Side-chain edits in a minibinder against a restriction enzyme domain protein

The target is Type I restriction enzyme R protein N-terminal domain-containing protein.

Target sequence, which may cover just one domain: MQTLNFPTYEFRFKNNENKRYIFDMIRKKFVVLTPEEWVRQHVVHFLLQDRKYPQSLMSVERRIQVNHLTKRYDIVIYRPDGSIFLVVECKAPQVAITQEVFDQIARYNLTLKSENLMVTNGLQHIFYQIDYHRKAYIFLRELPYFYPQNENQKNMTNL

Starting minibinder: MKYLDLKDVDFKTRKELSTYIAKQFQTFMDRAFKKGEITLEDQEELIEFFKEADKIVKKFDKKQ

Co-folded model of the target and the binder:
Amino acid sequence: MQTLNFPTYEFRFKNNENKRYIFDMIRKKFVVLTPEEWVRQHVVHFLLQDRKYPQSLMSVERRIQVNHLTKRYDIVIYRPDGSIFLVVECKAPQVAITQEVFDQIARYNLTLKSENLMVTNGLQHIFYQIDYHRKAYIFLRELPYFYPQNENQKNMTNL
Amino acid sequence: MKYLDLKDVDFKTRKELSTYIAKQFQTFMDRAFKKGEITLEDQEELIEFFKEADKIVKKFDKKQ
Repeated sequence: MQTLNFPTYEFRFKNNENKRYIFDMIRKKFVVLTPEEWVRQHVVHFLLQDRKYPQSLMSVERRIQVNHLTKRYDIVIYRPDGSIFLVVECKAPQVAITQEVFDQIARYNLTLKSENLMVTNGLQHIFYQIDYHRKAYIFLRELPYFYPQNENQKNMTNL
Repeated sequence: MKYLDLKDVDFKTRKELSTYIAKQFQTFMDRAFKKGEITLEDQEELIEFFKEADKIVKKFDKKQ
């Protein structure tokens, strides 16, 4: 397992038939541990523990139909009204994040209209928004808080 | 702007290349956001960074 640019978290593992599995607390099951899954599980823990995102509003690897096409999104955070607050795209650490990755994600998000976007390979984390009027990226310093920030939240870990 | 001069070093593995790009990205972001919010010029520089990264990755993949 590669060390990622995240805080250290407690994960549950199990071995079965020469495969290693990691517990996904959102899907509530063990899934095959791949380099990409390793990144995805770190994002899940970061959002829950370090950003206090509501677990009940988080989905992992959900299929979403867009214009008669179905795409599976790595992590989606909803607002209570059903609109999309954050979409996260996870890549394996050996996958460099380039302009091609952003262009691909932008096409899908024009329909979803997520407020915020995150792309990560576990070593590099990019936070951004799309200005839908100008169709331009707005890069952010840090992942937004789900709730308005107050004094008790100022010392939360940044990536 | 030339810290985007991502070195076209002969990397041996994709992991080494990806780690290098991630490190250069982090260096840029630390410097850009040290002054507060990222500017439009900084955002244009980020776009150029990712374009240069794309060129380096494509060159590496052709050698494989």

All structures and binding effects described here are computed, not measured.

The first variant is Ala22→Gly, in the binder's first helix, where alanine rests against the target's Leu123 and Gln124. Predicted binding is sharply reduced, and the binder can no longer be placed reliably. Glycine removes a methyl group and makes a helix more flexible, and either could be responsible. The starting design remains the incumbent, the best design so far and the base for each new edit.

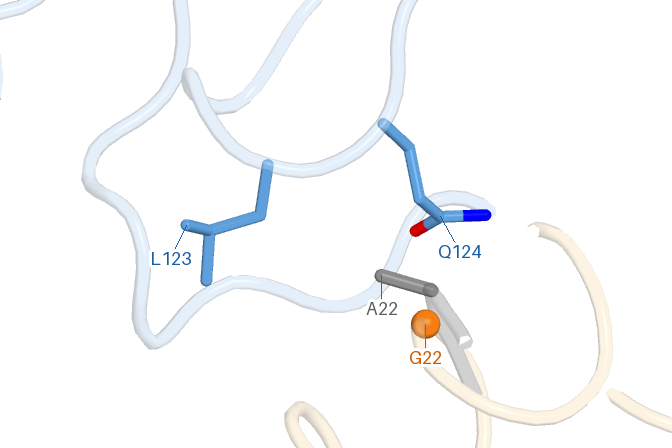
Ala22→Gly beside target Leu123 and Gln124, with the old side chain in gray, the new one in orange and target residues in blue. Each close-up shows one of several predicted models, with close polar atoms joined by dashes; a bond that most other predictions lack is treated as absent in the text.

Ile47→Asn + Val57→His changes the second helix. Ile47 only grazes the target's Gln99 and Phe139, while Val57 lies against its Thr98. The pair is computed to be strongly unfavorable. The binder sits differently, and neither new residue keeps a consistent contact. Trading hydrophobic side chains for polar ones may be the problem, though the two effects cannot be separated.

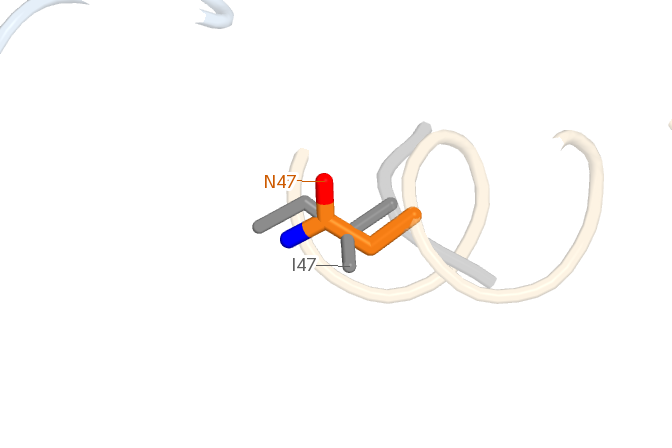
Ile47→Asn, with the old binder overlaid on the new pose and no target residue near enough to draw.

Phe33→Lys replaces a first-helix residue that leans on target Arg141 and hydrogen-bonds to it through the binder backbone. Predicted binding is reduced. The binder shifts, and the lysine meets target Phe139 instead. A positive charge is plausibly a poor neighbor for arginine.

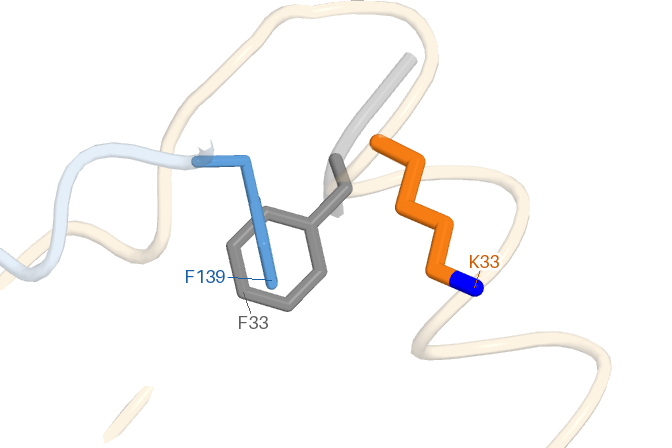
Phe33→Lys near target Phe139, with the old binder overlaid on the new pose.

Phe33→Met puts an uncharged chain in place of the same ring beside target Arg141. This edit is computed to be highly unfavorable, and no dependable binding arrangement emerges. Since both flexible replacements fall short, the position probably benefits from a flat, rigid ring. The contacts do not explain why methionine fares worse than lysine.

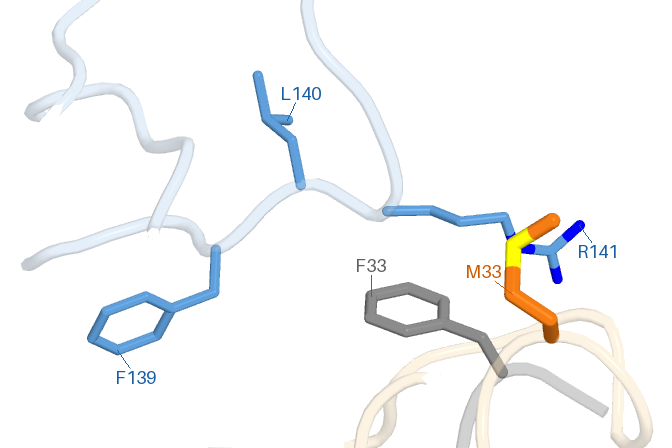
Phe33→Met, superimposed on the earlier design's pose, with target Phe139, Leu140 and Arg141.

In Lys15→Glu + Ile38→Met, the first-helix lysine brushes the target's Gln2 and Gln94, and the isoleucine, in the loop between the helices, hardly reaches its Phe139. Predicted binding is improved, making this variant the incumbent. Glu15 now settles against target Gln94 and Met38 against target Phe139, although binder Gln43 loses touch with target Ile138. Methionine's longer reach may help, but either edit could account for the gain.

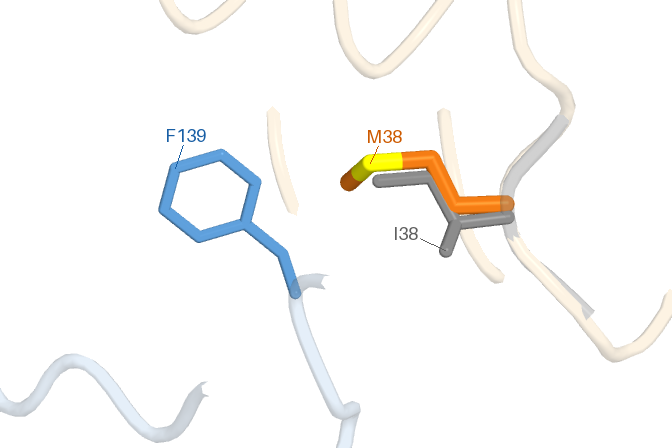
Ile38→Met beside target Phe139.

Next comes Phe25→His, at a first-helix ring that contacts the target's Gln124 and Ile126. The edit is computed to be favorable and joins the incumbent. Histidine keeps only the Gln124 contact. Elsewhere, binder Asp54 comes against target Glu100, with which binder Lys58 forms a salt bridge, while binder Ser18 and Phe50 lose contacts with target Asn121 and Phe139, respectively. A smaller, more polar ring may suit the glutamine and let the helices settle differently.

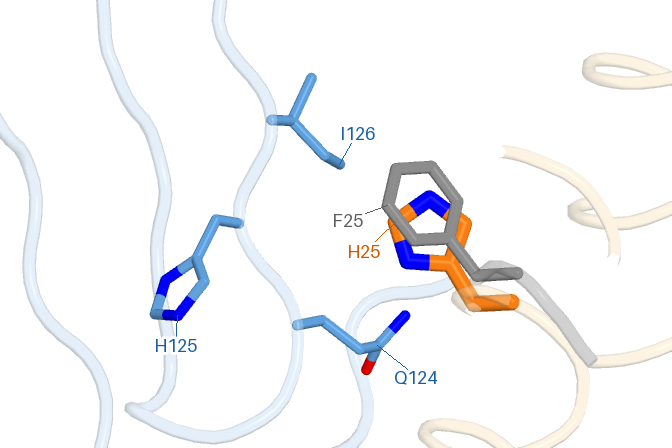
Phe25→His with target Gln124, His125 and Ile126.

Asp54→Ser alters a second-helix residue that lies along the target's Thr98, Gln99 and Glu100. It hydrogen-bonds to Thr98 and the Glu100 backbone, but also sits near that glutamate's like charge. Predicted binding is reduced. Serine hydrogen-bonds to Glu100, yet both it and binder Ala53 lose contact with Thr98. Giving up that packing seems to cost more than relieving the repulsion returns.

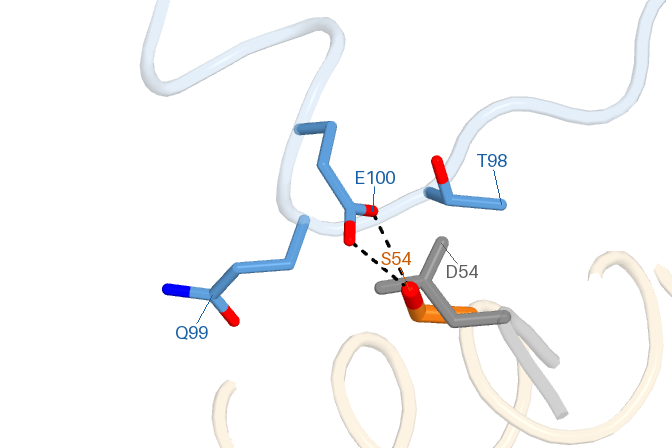
Asp54→Ser with target Thr98, Gln99 and Glu100.

Ser18→Gln + His25→Phe edits the first helix twice. Ser18 hydrogen-bonds to the backbone of target Pro93 and touches the neighboring Gln94 and Ala96, while His25 meets target Gln124. The combination is computed to be strongly unfavorable. Gln18 bonds to the backbone of target Ala96 instead, and Phe25 spans target Gln124, His125 and Ile126. Phenylalanine has already ranked below histidine here, and the longer glutamine may add a penalty by missing Pro93.

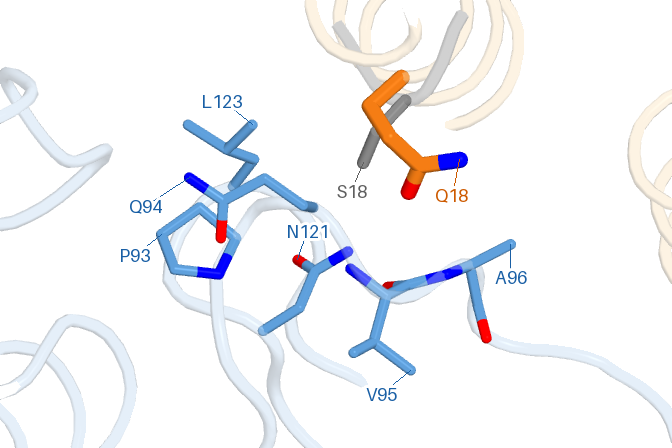
Ser18→Gln among target residues including Pro93, Gln94, Ala96 and Asn121.

His25→Tyr tries another ring where histidine touches target Gln124. Predicted binding is reduced. Tyrosine also reaches target Ile126, but binder Ile21, Gln43 and Asp54 lose their packing against target Ala96, Phe139 and Glu100, respectively. Like phenylalanine, it may be bulky enough to disturb the fit elsewhere.

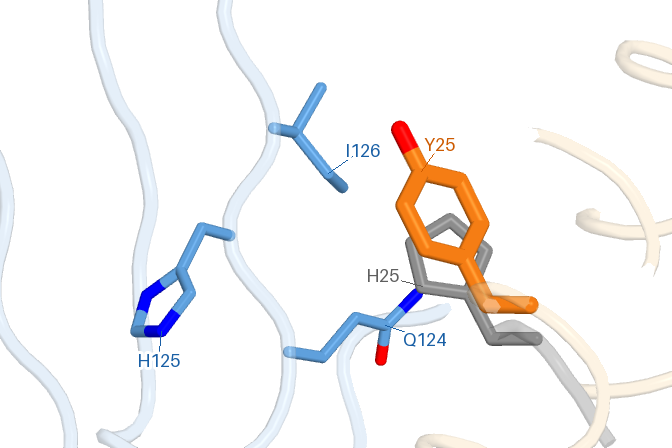
His25→Tyr with target Gln124, His125 and Ile126.

Ile21→Met + Gln43→Ser changes one residue in each helix, the first touching target Ala96 and the second target Phe139. Predicted binding is essentially unchanged, so the incumbent stays. Met21 only skims the target's Ala96, Ile97 and Gln124, while Ser43 still meets Phe139. Binder Leu17 picks up a contact with Ala96, perhaps offsetting some of what is lost.

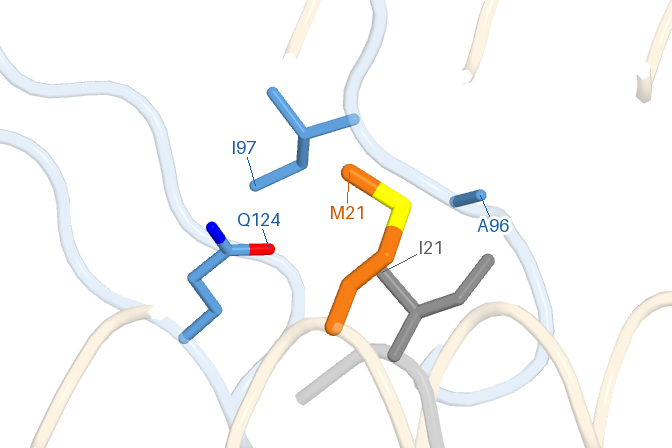
Ile21→Met near target Ala96, Ile97 and Gln124.

Gln43→Ile + Ala53→Tyr falls in the second helix, where the glutamine rests on target Phe139 and the alanine on target Thr98. Predicted binding is greatly reduced, leaving no trustworthy pose from which to read contacts. Tyrosine may be too large for the space alanine occupies, but neither edit is tested alone.

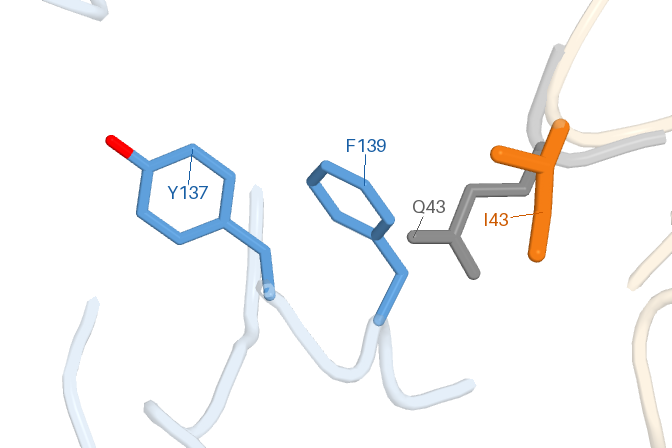
Gln43→Ile, superimposed on the earlier design's pose, with target Tyr137 and Phe139.

His25→Tyr + Gln43→Phe replaces residues that contact the target's Gln124 and Phe139, respectively. Together they are computed to be unfavorable. Tyr25 again extends to target Ile126, and Phe43 lies against Phe139, which binder Met38 no longer touches. Tyrosine alone gives a similar outcome, so there is little reason to blame Phe43, though it brings no rescue.

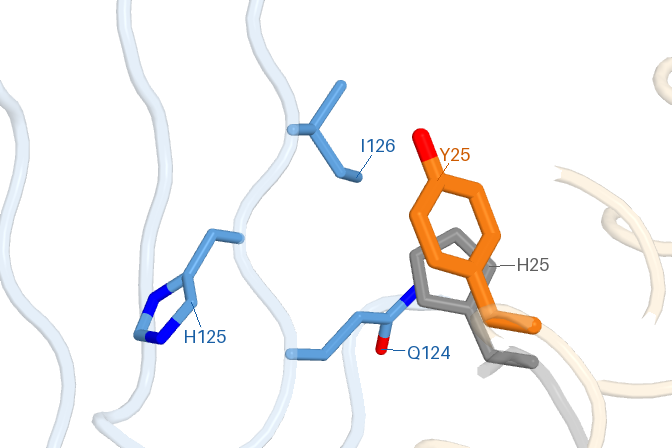
The His25→Tyr edit of this pair, with target Gln124, His125 and Ile126.

Asp54→Tyr returns to the aspartate that runs along target Thr98, Gln99 and Glu100. The edit is computed to be about neutral and is not kept. Tyrosine lies against Thr98 and Glu100 without the aspartate's hydrogen bonds, and binder Lys58 loses its salt bridge. Unlike serine, it removes the like charge while still covering Thr98, which may be why it breaks even.

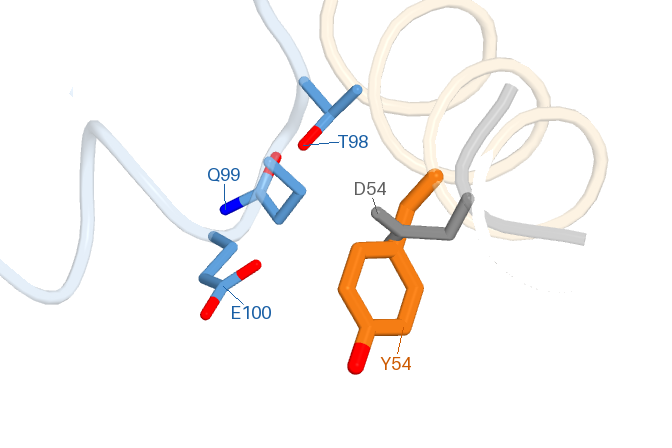
Asp54→Tyr with target Thr98, Gln99 and Glu100.

Leu46→Trp enlarges a second-helix side chain that sits against target Phe139. Predicted binding is about unchanged, and leucine stays. Tryptophan touches both Ile126 and Phe139 on the target, and binder His25 gains a hydrogen bond to target Gln124, but binder Gln43 comes off Phe139. The bigger ring appears to redistribute contact with no net benefit.

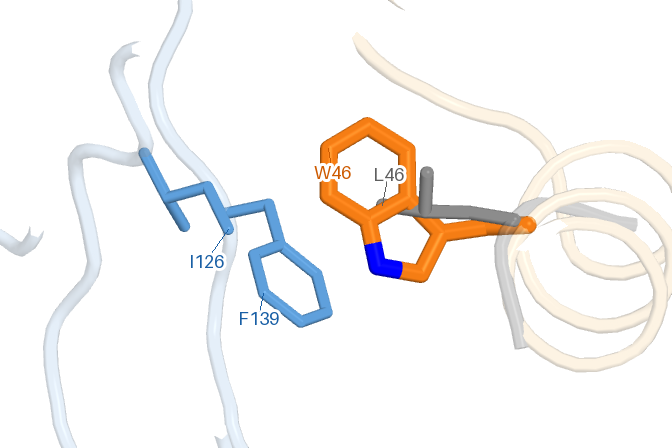
Leu46→Trp beside target Ile126 and Phe139.

The next variant is Glu15→Gln + Phe50→Tyr. In the incumbent, Glu15 only brushes the target's Gln2 and Gln94. Phe50, in the second helix, contacts target Thr98, Gln99 and Ile126, and its backbone hydrogen-bonds to that of Gln99. Predicted binding is effectively unchanged, and neither edit is retained. Gln15 rests on target Pro93 and Gln94. Tyr50 keeps the backbone bond and trades Thr98 for target Phe102 and Phe139, while binder Asp54 loses several contacts. Both edits roughly preserve shape, which may explain the tolerance.

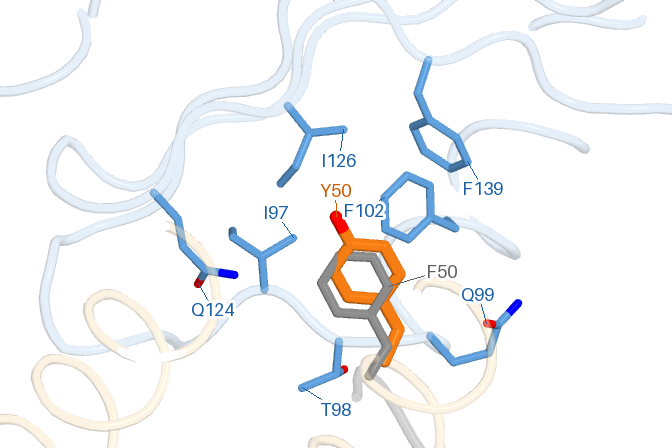
Phe50→Tyr among target residues including Thr98, Gln99, Phe102, Ile126 and Phe139.

Ile21→Val shortens the first-helix side chain that meets target Ala96. It is computed to be roughly neutral, leaving the incumbent in place. Valine still reaches Ala96, suggesting that isoleucine's extra carbon contributes little.

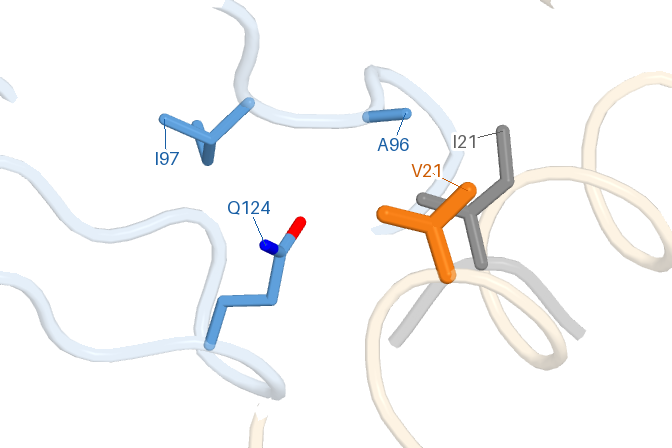
Ile21→Val near target Ala96, Ile97 and Gln124.

Ile47→Phe changes a second-helix residue that makes only glancing contact with target Gln99. Predicted binding is improved, and the variant becomes the incumbent. The ring nestles against the target's Gln99, Phe102, Tyr137 and Phe139, and binder Phe50 now reaches Phe102 as well. Phenylalanine probably fills an aromatic patch that isoleucine is too short to cover. The small, polar asparagine tried earlier likewise finds no lasting contact there.

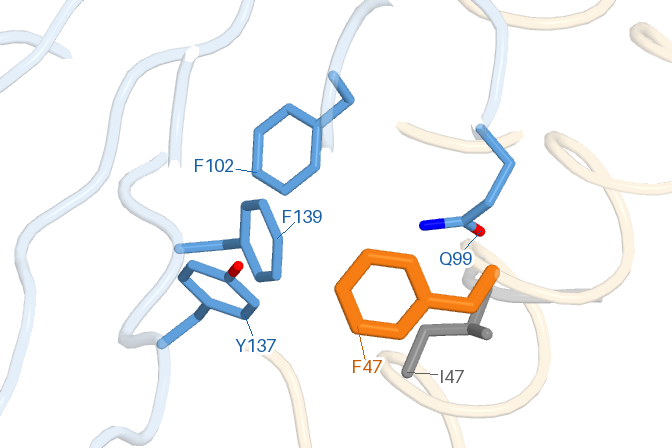
Ile47→Phe with target Gln99, Phe102, Tyr137 and Phe139.

Thr19→Trp + Ile21→Tyr puts two large rings on the first helix, where Thr19 grazes target Gln2 and Leu123 and Ile21 touches target Ala96. The pair is computed to be unfavorable. Trp19 contacts the target's Leu4, Asn5 and Leu123. Tyr21 contacts its Ala96, Ile97 and Gln124 and hydrogen-bonds to the Ile97 backbone. Binder Ser18, however, loses its packing against target Gln94 and Ala96, so the added bulk may prop that part of the helix away from the target loop.

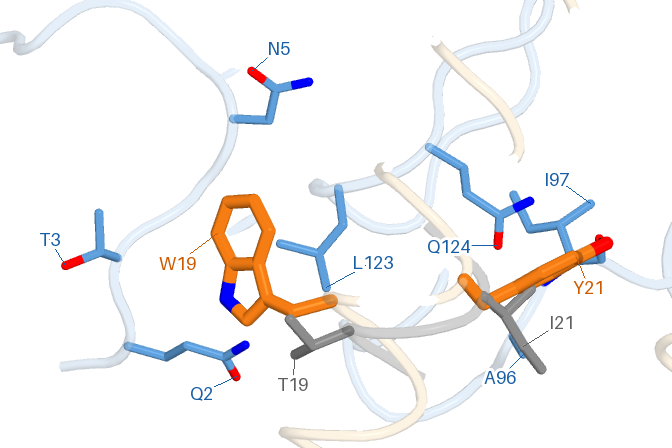
Thr19→Trp + Ile21→Tyr among target residues including Asn5, Ala96, Ile97, Leu123 and Gln124.

The top-ranked design carries Lys15→Glu + Phe25→His + Ile38→Met + Ile47→Phe. Its predicted binding is greatly improved over the start, and its interface is modelled with confidence.

Final sequence: MKYLDLKDVDFKTREELSTYIAKQHQTFMDRAFKKGEMTLEDQEELFEFFKEADKIVKKFDKKQ

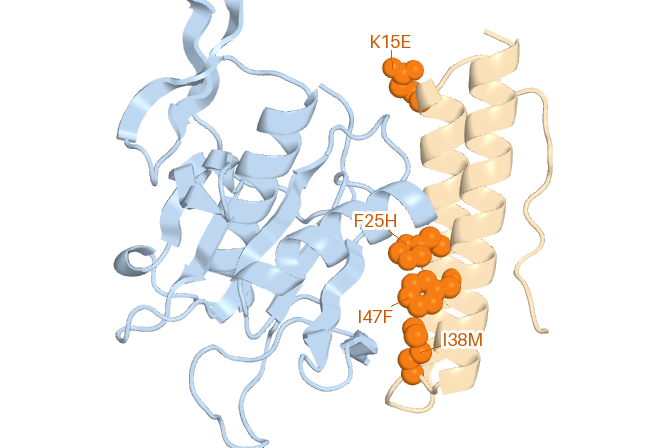
The final complex, with the target in pale blue, the binder in pale orange and side chains that differ from the start as orange spheres.

The predictions favor a binder that covers the target's aromatic patch of Phe102, Tyr137 and Phe139 with hydrophobic side chains. Phenylalanine at binder position 47 is the clearest case, supported by an aromatic ring at 50, Leu46 and Met38, whose gain is seen only together with Glu15. Position 33, beside target Arg141, favors phenylalanine over either flexible chain tried.

Along the target loops around Pro93 and Gln124, the predictions favor modest side chains on the first helix: serine at 18 for its hydrogen bond to the target backbone, isoleucine or valine at 21, alanine at 22 and histidine at 25. Position 54 appears to need enough side chain to cover target Thr98, as aspartate and tyrosine both do.

The computed results argue against glycine at binder position 22, larger rings at 25 and serine at 54. They also disfavor, as pairs, polar residues at 47 and 57, isoleucine at 43 with tyrosine at 53, and bulky rings at 19 and 21. On this target, extra size is favored where it reaches uncovered hydrophobic surface and leaves the neighboring contacts intact.